# Substitutions in a minibinder against Cardinium ribosome-binding factor A

The target is ribosome-binding factor A from Cardinium.

Target sequence: MVQATHAIKIKQMAKLVQRELGILFLIETARLFGGAVISVTTVDLSSDLSLAKVYLSFSLNEEQATLLQKIDGHKSTMRRLLGKRVAGKMHKIPNLKFIIDRSVMQGARVTALIDQLEAD

Starting binder: SEEAKRALEGLEKGLKELISKFEKGEITTPKQVSKALFKVMKELAKKAPPTEMFAQIMAILTLIFSGIKAGQVEEGVELLKKLLAKVQELIKQQ

Here is the predicted structure of the unmutated complex.
Amino acid sequence: MVQATHAIKIKQMAKLVQRELGILFLIETARLFGGAVISVTTVDLSSDLSLAKVYLSFSLNEEQATLLQKIDGHKSTMRRLLGKRVAGKMHKIPNLKFIIDRSVMQGARVTALIDQLEAD
Amino acid sequence: SEEAKRALEGLEKGLKELISKFEKGEITTPKQVSKALFKVMKELAKKAPPTEMFAQIMAILTLIFSGIKAGQVEEGVELLKKLLAKVQELIKQQ
Repeated sequence: MVQATHAIKIKQMAKLVQRELGILFLIETARLFGGAVISVTTVDLSSDLSLAKVYLSFSLNEEQATLLQKIDGHKSTMRRLLGKRVAGKMHKIPNLKFIIDRSVMQGARVTALIDQLEAD
Repeated sequence: SEEAKRALEGLEKGLKELISKFEKGEITTPKQVSKALFKVMKELAKKAPPTEMFAQIMAILTLIFSGIKAGQVEEGVELLKKLLAKVQELIKQQ
């Protein structure tokens, strides 16, 4: 019997949260957020599953802080929708903290993301 | 799916047009190139089914957009060329 370590399980759950929130932002962008394109770039999940730090990247011309405030206004809706999508896969649905991804574009990071793309 | 293939084909067309304009010198500045990329991203958002692949593609595009807007235009266009090649591969898998 192979036993996953706690750190491996947390990383797996963080990827699940990242995937499902990324899909949710695709679904909800036009309805809730105006014409902005909002993407989830990374999720840092606490070891007790209580908090997910969700890093967001934007493509739009308006102030990122203003858009973040709008996204924060829908935080509980996004958490509820996340909970429906991950029901049965996580024993606890984390609270969400949305953070602007301010990292400078790094060619190696973006190339790795491109290389990891798979057909659905 | 046919919806996914059409969305990928639209993305392919938009990326090719952007890259061609850049290579011809028709767009050159961070503002010009990021504006062109934003149009590509909006068209994709309209057409793309809400799947993991398209969420990941959009994340890649927003990171490149941010870099181009910050002045990394040539680096950003090179990454768009890599993404185009990958999109063409994904189209064949649909």

All structures and binding changes here are computed predictions, not measurements.

## Trial 1: M41I + T51Y + Q93M

Binder M41 (helix 2) rests on target S59, loop residue T51 hydrogen-bonds to target D120, and Q93 (helix 4) grazes target A119. Predicted binding under these substitutions is greatly impaired, so the starting design remains the template, the best design so far. I41 and M93 make no lasting contact, while Y51 lies against target I23 and I27. Lost hydrogen bonds to target D120 and S39 may explain the drop.

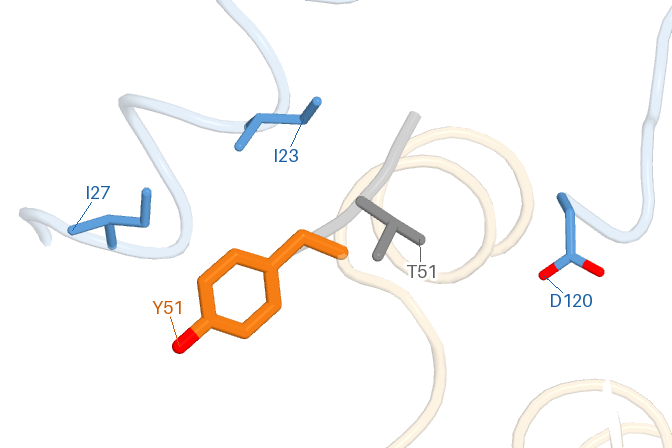
T51Y with target I23, I27 and D120, showing the old side chain in gray, the new in orange and the target in blue. The close-ups each come from a single predicted structure, whose polar contacts are dashed; the discussion ignores those that don't recur across predictions.

## Trial 2: A55I + L79M + K82A

Binder A55 (helix 3) sits against target G22, I23 and L26. In helix 4, L79 covers target M105, G107 and V110, and K82 hydrogen-bonds to target T111. The modeled complex suggests much looser binding than the template's. M79 keeps only V110, and A82 loses the hydrogen bond. I55 has alanine's neighbors, so its branched side chain may crowd them.

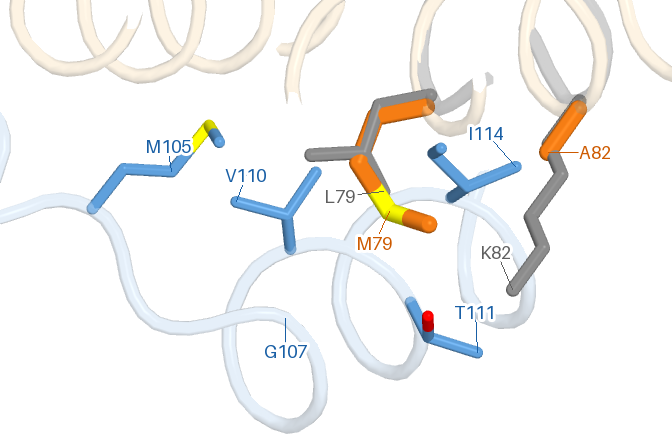
L79M + K82A with target M105, G107, V110, T111 and I114.

## Trial 3: I60V + I64K + G76H

In helix 3, binder I60 meets target L113, I114 and L117, and I64 meets target M105 and V110. G76 (helix 4) skims M105. The variant is predicted to reduce affinity sharply. Its placement is too uncertain to read contacts from, though lysine on a greasy patch is a plausible liability.

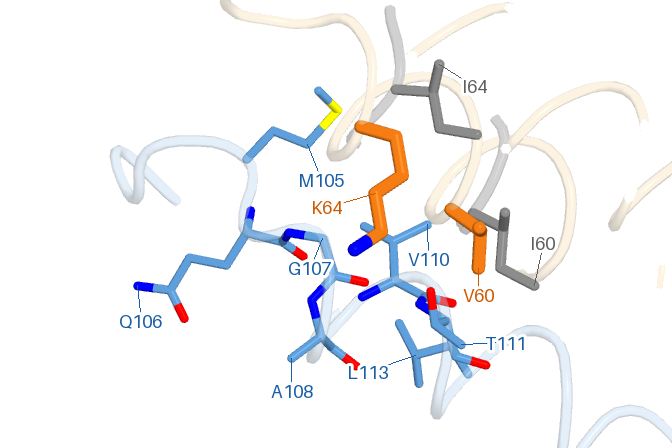
I60V + I64K overlaid on the template's pose, with target M105, V110, L113 and nearby residues.

## Trial 4: E3R + T51S + E52D

Binder E3 (helix 1) has no stable target contact, T51 bonds to target D120, and E52 (helix 3) forms a salt bridge with target R19. The set is computed to be binding-neutral, and the template stays. R3 finds no partner, and S51 keeps the hydrogen bond. D52 touches R19 without the bridge, which therefore looks dispensable.

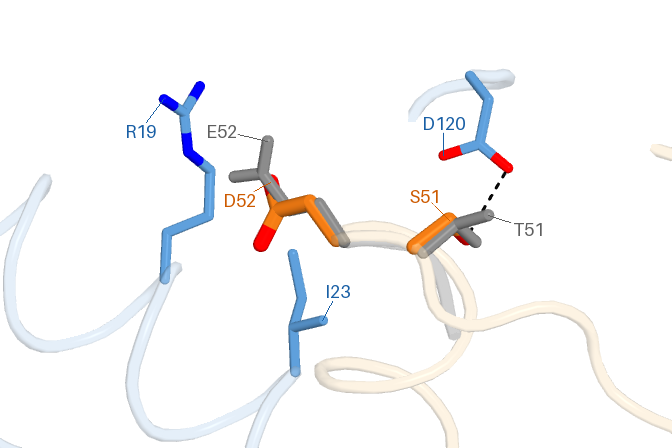
E52D + T51S with target R19, I23 and D120.

## Trial 5: F54M + I60Y

Binder F54 (helix 3) brushes target L26 and D120, while I60 lies on target L113, I114 and L117. Modeled binding is impaired. M54 remains marginal and Y60 keeps isoleucine's partners, but binder L63 leaves target R109. The ring may nudge helix 3, though the contacts give no clear explanation.

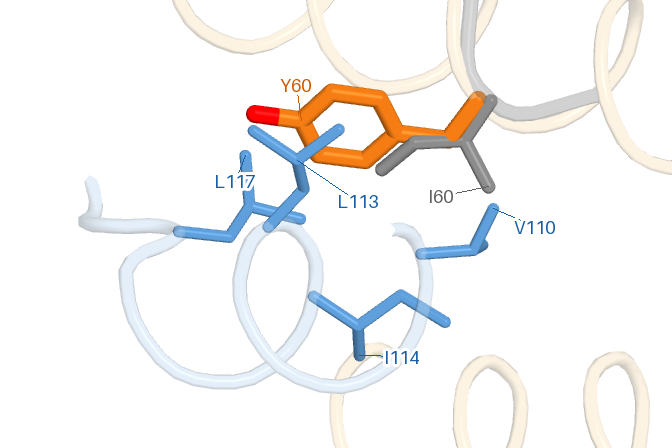
I60Y with target V110, L113, I114 and L117.

## Trial 6: E52R + I60M + L83F

Binder E52 pairs with target R19, I60 spans target L113, I114 and L117, and L83 (helix 4) touches I114. The model suggests looser binding than the template's. R52 puts like charges together, M60 trades L113 and L117 for target V110, and F83 adds L117 as binder Q56 and L90 lose it. Repulsion and disturbed packing could both contribute.

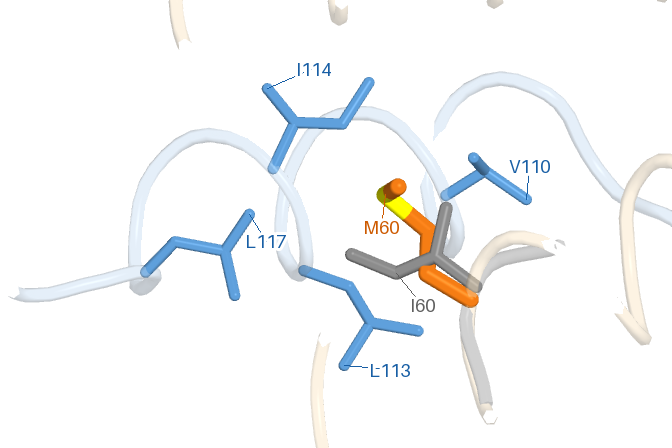
I60M with target V110, L113, I114 and L117.

## Trial 7: A45L + A59I + K86S

Binder A45 (helix 2) makes no stable contact, and A59 (helix 3) has a backbone hydrogen bond with target S39. K86 (helix 4) lies along target I114 and L117, bonding to the L117 backbone. The set is predicted to enhance affinity and becomes the template. L45 reaches target T29 and V37, I59 settles against target S39 and V40, and S86 bonds to target E118 instead. The larger hydrophobic side chains probably cover surface that alanine leaves open.

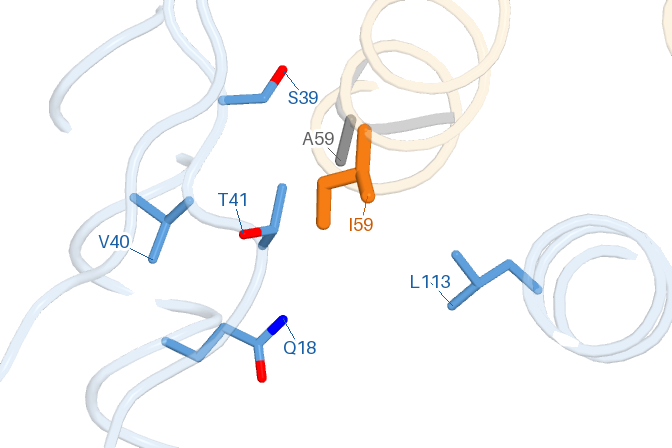
A59I with target Q18, S39, V40, T41 and L113.

## Trial 8: E75L + S86K

In helix 4, binder E75 touches target M105 and S86 bonds to target E118. The pair is a predicted gain for binding and becomes the template. L75 covers target M105 and G107, a surface that plausibly suits leucine better than a carboxylate. K86 recovers its original contacts, so either substitution could be responsible.

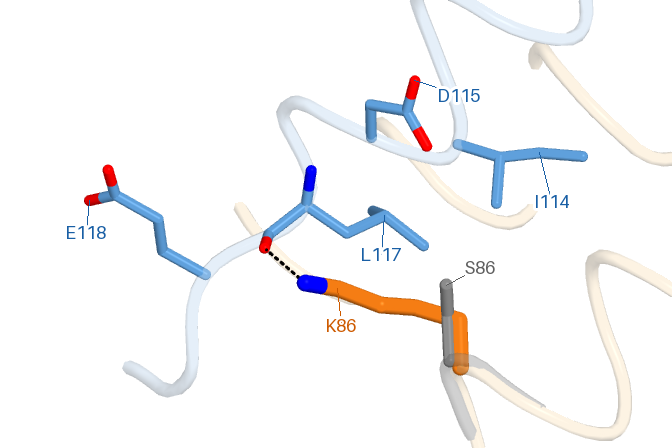
S86K with target I114, D115, L117 and E118.

## Trial 9: M58F + F65Y

In helix 3, binder M58 contacts target L26 and V37, and F65 contacts target S59. Predicted binding is preserved, and the template is unchanged. Both keep their partners, while F58 adds a backbone hydrogen bond to target S39 and Y65 bonds to the backbone of target L60. Such bonds may only replace bonds to water.

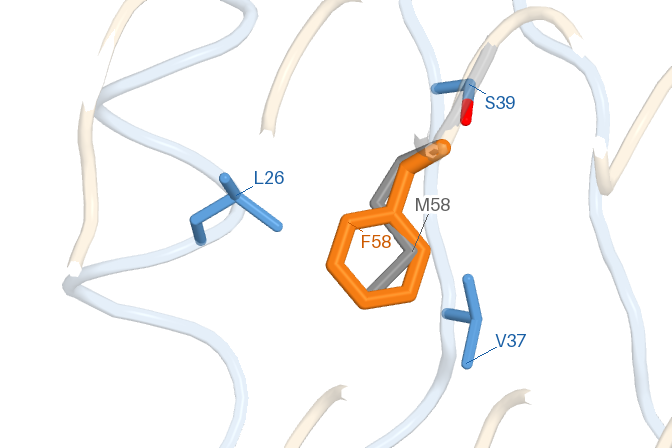
M58F with target L26, V37 and S39.

## Trial 10: K69A + L79M + K82M

Binder K69 (helix 3) bonds to the backbone of target L60. L79 covers target M105, G107 and V110, and K82 now only skirts target T111 and I114. The modeled complex suggests no real change in binding, so the template stands. A69 loses the bond, M79 loses M105, and M82 leans on T111. Methionine seems tolerable at 79, which shifts suspicion in trial 2 toward A55I or K82A.

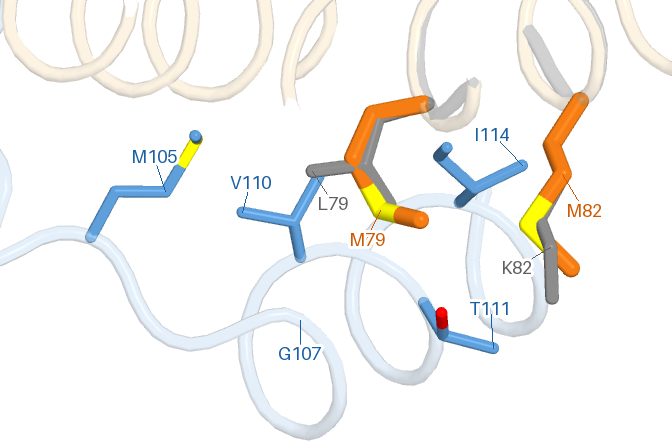
L79M + K82M with target M105, G107, V110, T111 and I114.

## Trial 11: F38H + I59E + Q72K

Binder F38 (helix 2) rests on target S59, and I59 on target S39 and V40. Loop residue Q72 bonds to the backbone of target M105. The set is predicted to reduce affinity greatly. K72 keeps that bond, but H38 only grazes target L60. E59 gains a hydrogen bond to target Q18 and a salt bridge with target R109, which may not repay the lost packing and the cost of burying a charge.

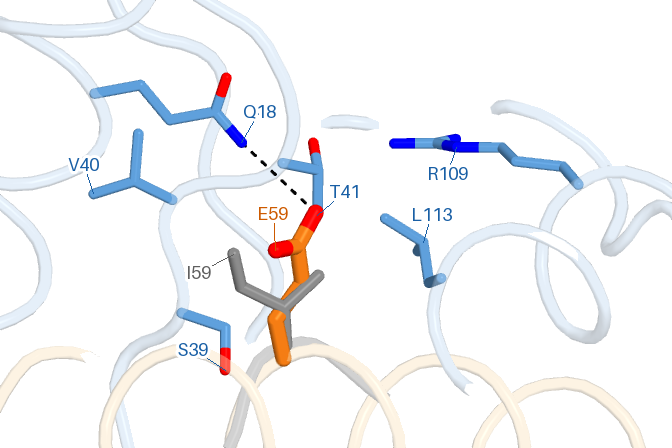
I59E with target Q18, S39, V40, T41, R109 and L113.

## Trial 12: K42Q + K46A + M58F

In helix 2, binder K42 bonds to the backbone of target G35, and K46 has no stable contact. M58 touches target L26 and V37. The set is a computed gain for binding and becomes the template. Q42 keeps the bond, A46 remains out of contact, and F58 again adds the backbone bond to target S39. Since M58F was part of a neutral pair in trial 9, removing the lysines may matter, although the contacts do not show how.

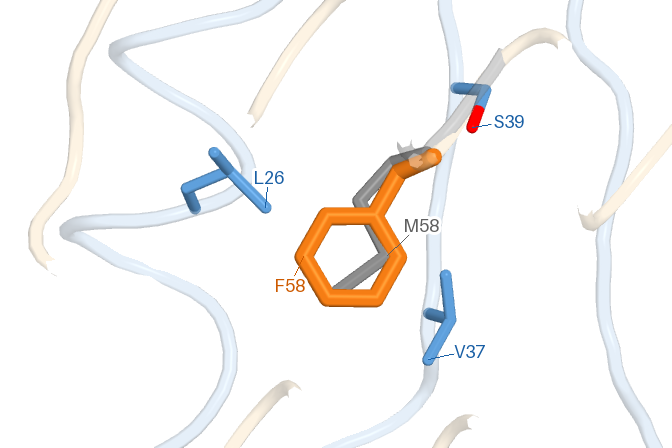
M58F with target L26, V37 and S39.

## Trial 13: A55V + G67M

In helix 3, binder A55 now lightly touches target G22, I23 and L26, and G67 skims target M105. Modeled binding is severely impaired. V55 presses on the same residues, M67 hardly reaches target G107 and V110, and binder I64 and Q72 lose interactions with M105. Extra bulk at either position may push helix 3 out of place, echoing A55I.

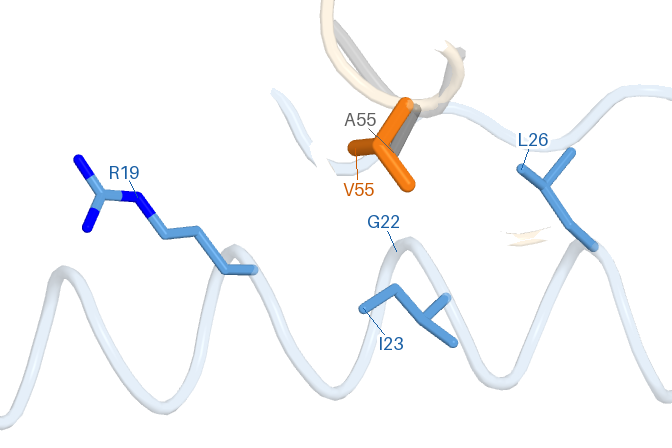
A55V with target R19, G22, I23 and L26.

## Trial 14: F58M + L75E

Binder F58 contacts target L26 and V37 and bonds to target S39, while L75 covers target M105 and G107. The model suggests that these reversions loosen binding substantially. M58 retains only L26, and E75 swaps packing against G107 for a hydrogen bond to its backbone. Reduced hydrophobic coverage is the likely cost, though the two effects cannot be separated.

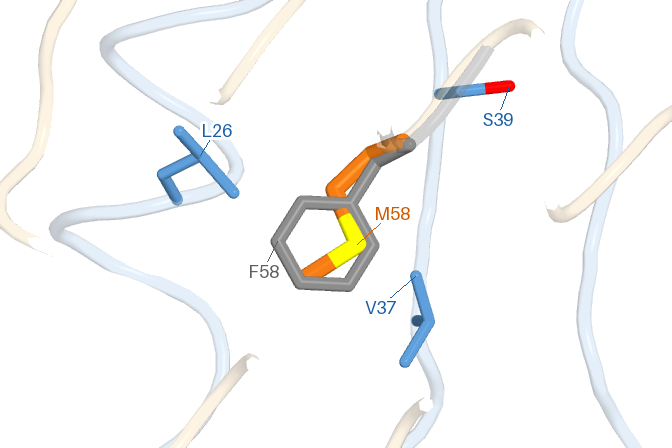
F58M with target L26, V37 and S39.

## Trial 15: L45I + L79H

Binder L45 touches target T29, G35 and V37, and L79 touches target M105, G107 and V110. The pair is predicted to reduce affinity steeply, despite a new salt bridge from binder K82 to target D115. I45 loses G35 and H79 loses M105. Because M79 also lost M105 in a neutral trial, histidine's polarity or isoleucine's shape is the likelier cause.

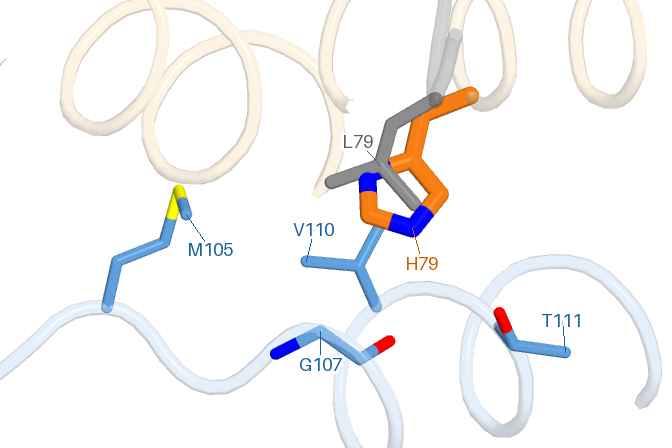
L79H with target M105, G107, V110 and T111.

## Trial 16: F54Q + I64V + G67A

Binder F54 brushes target L26, I64 sits on target M105 and V110, and G67 skims M105. The set is a large predicted loss for binding. Q54 loses contact, V64 hardly reaches V110, and A67 stays marginal. Binder F38 and M41 also leave target S59, so a gap at 64 may let the binder tilt.

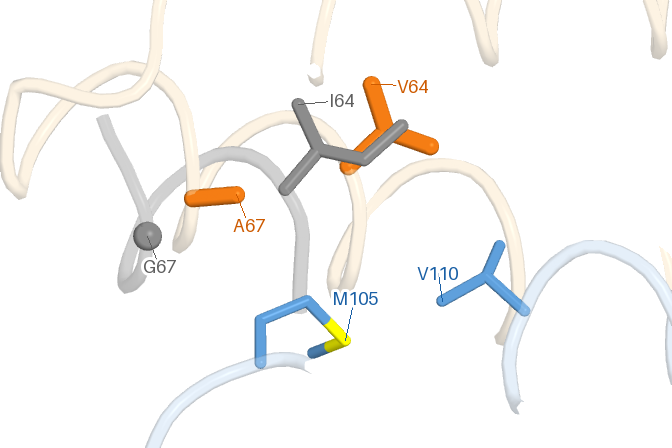
I64V + G67A with target M105 and V110.

## Trial 17: M53Y + Q56N + I59V

In helix 3, binder M53 contacts target E118 and A119 and has a backbone bond to target D120. Q56 grazes target L117, and I59 spans target S39, V40 and T41. Predicted binding is preserved, and the template stays. Y53 and N56 make only glancing contacts, and V59 keeps T41. The contacts with the target's tail may be expendable, and a smaller hydrophobic residue seems adequate at 59.

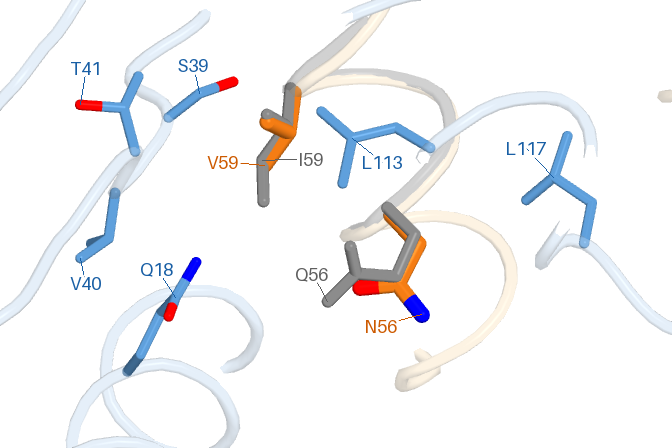
I59V + Q56N with target Q18, S39, V40, T41, L113 and L117.

## Trial 18: T62L + F65Y + L90Q

Binder T62 (helix 3) hydrogen-bonds to target S39 and S57, F65 touches target S59, and L90 (helix 4) covers target L117, E118 and A119. The modeled complex suggests looser binding than the template's. L62 touches more surface but loses those bonds, Y65 keeps S59, and Q90 holds only A119, bonding to its backbone. F65Y appeared tolerable in trial 9, pointing to T62L or L90Q.

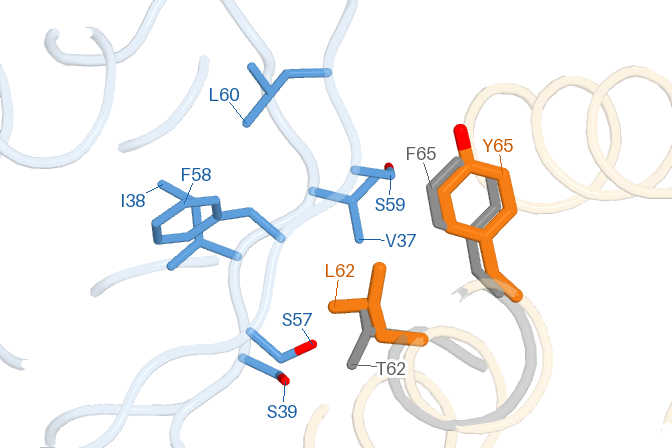
T62L + F65Y with target V37, S39, S57, F58, S59 and nearby residues.

## Trial 19: Q56L + I59R + Q93Y

Binder Q56 grazes target L117, I59 lies across target S39, V40 and T41, and Q93 skims target A119. The set is predicted to reduce affinity greatly. L56 meets target L113, Q116 and L117, while Y93 stays peripheral. R59 bonds to the T41 backbone but approaches the positive target R109. Together with I59E, this suggests that the site dislikes either charge.

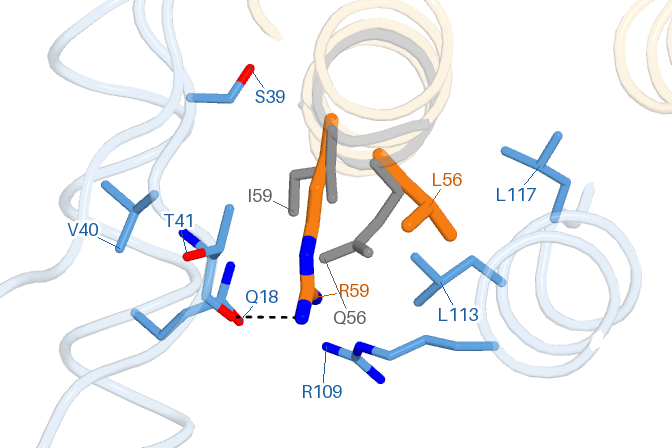
I59R + Q56L with target Q18, S39, V40, T41, R109, L113 and L117.

## The resulting design

The best design comes from trial 12 and carries K42Q + A45L + K46A + M58F + A59I + E75L. It has a confidently modeled interface and is predicted to bind far better than the starting design.

Final binder: SEEAKRALEGLEKGLKELISKFEKGEITTPKQVSKALFKVMQELLAKAPPTEMFAQIFIILTLIFSGIKAGQVELGVELLKKLLAKVQELIKQQ

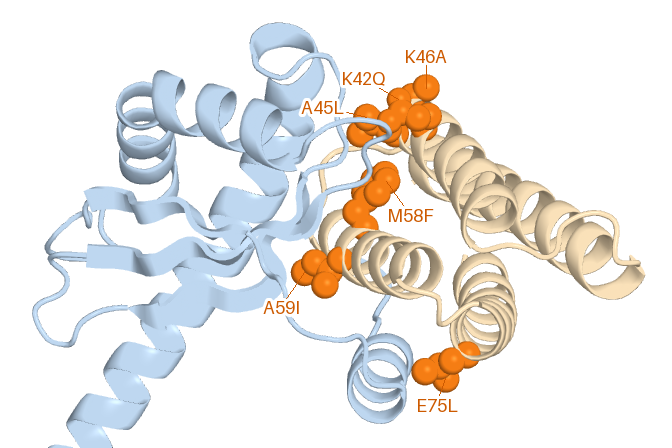
The final complex, with the target pale blue, the binder pale orange and the substituted side chains as orange spheres.

## What this target wants

The predictions favor hydrophobic coverage of two regions, although every inference rests on grouped substitutions. Around target L26, T29 and V37 to T41, they favor binder L45, F58 and isoleucine or valine at 59. Along target M105 to L117, they favor binder I60, I64, L75, leucine or methionine at 79, and L83, with K86 and L90 at the far end.

Binder F38, M41 and F65 cover the target loop around S59. The favored polar contacts are binder T62 with target S39 and S57, and binder Q42, Q72 and K86 with the target backbone.

The models argue against enlarging binder A55 or G67, replacing I60 or I64, charging position 59, putting histidine at 79, or placing arginine opposite target R19. Extra hydrogen bonds and salt bridges generally do not appear to make up for lost hydrophobic fit.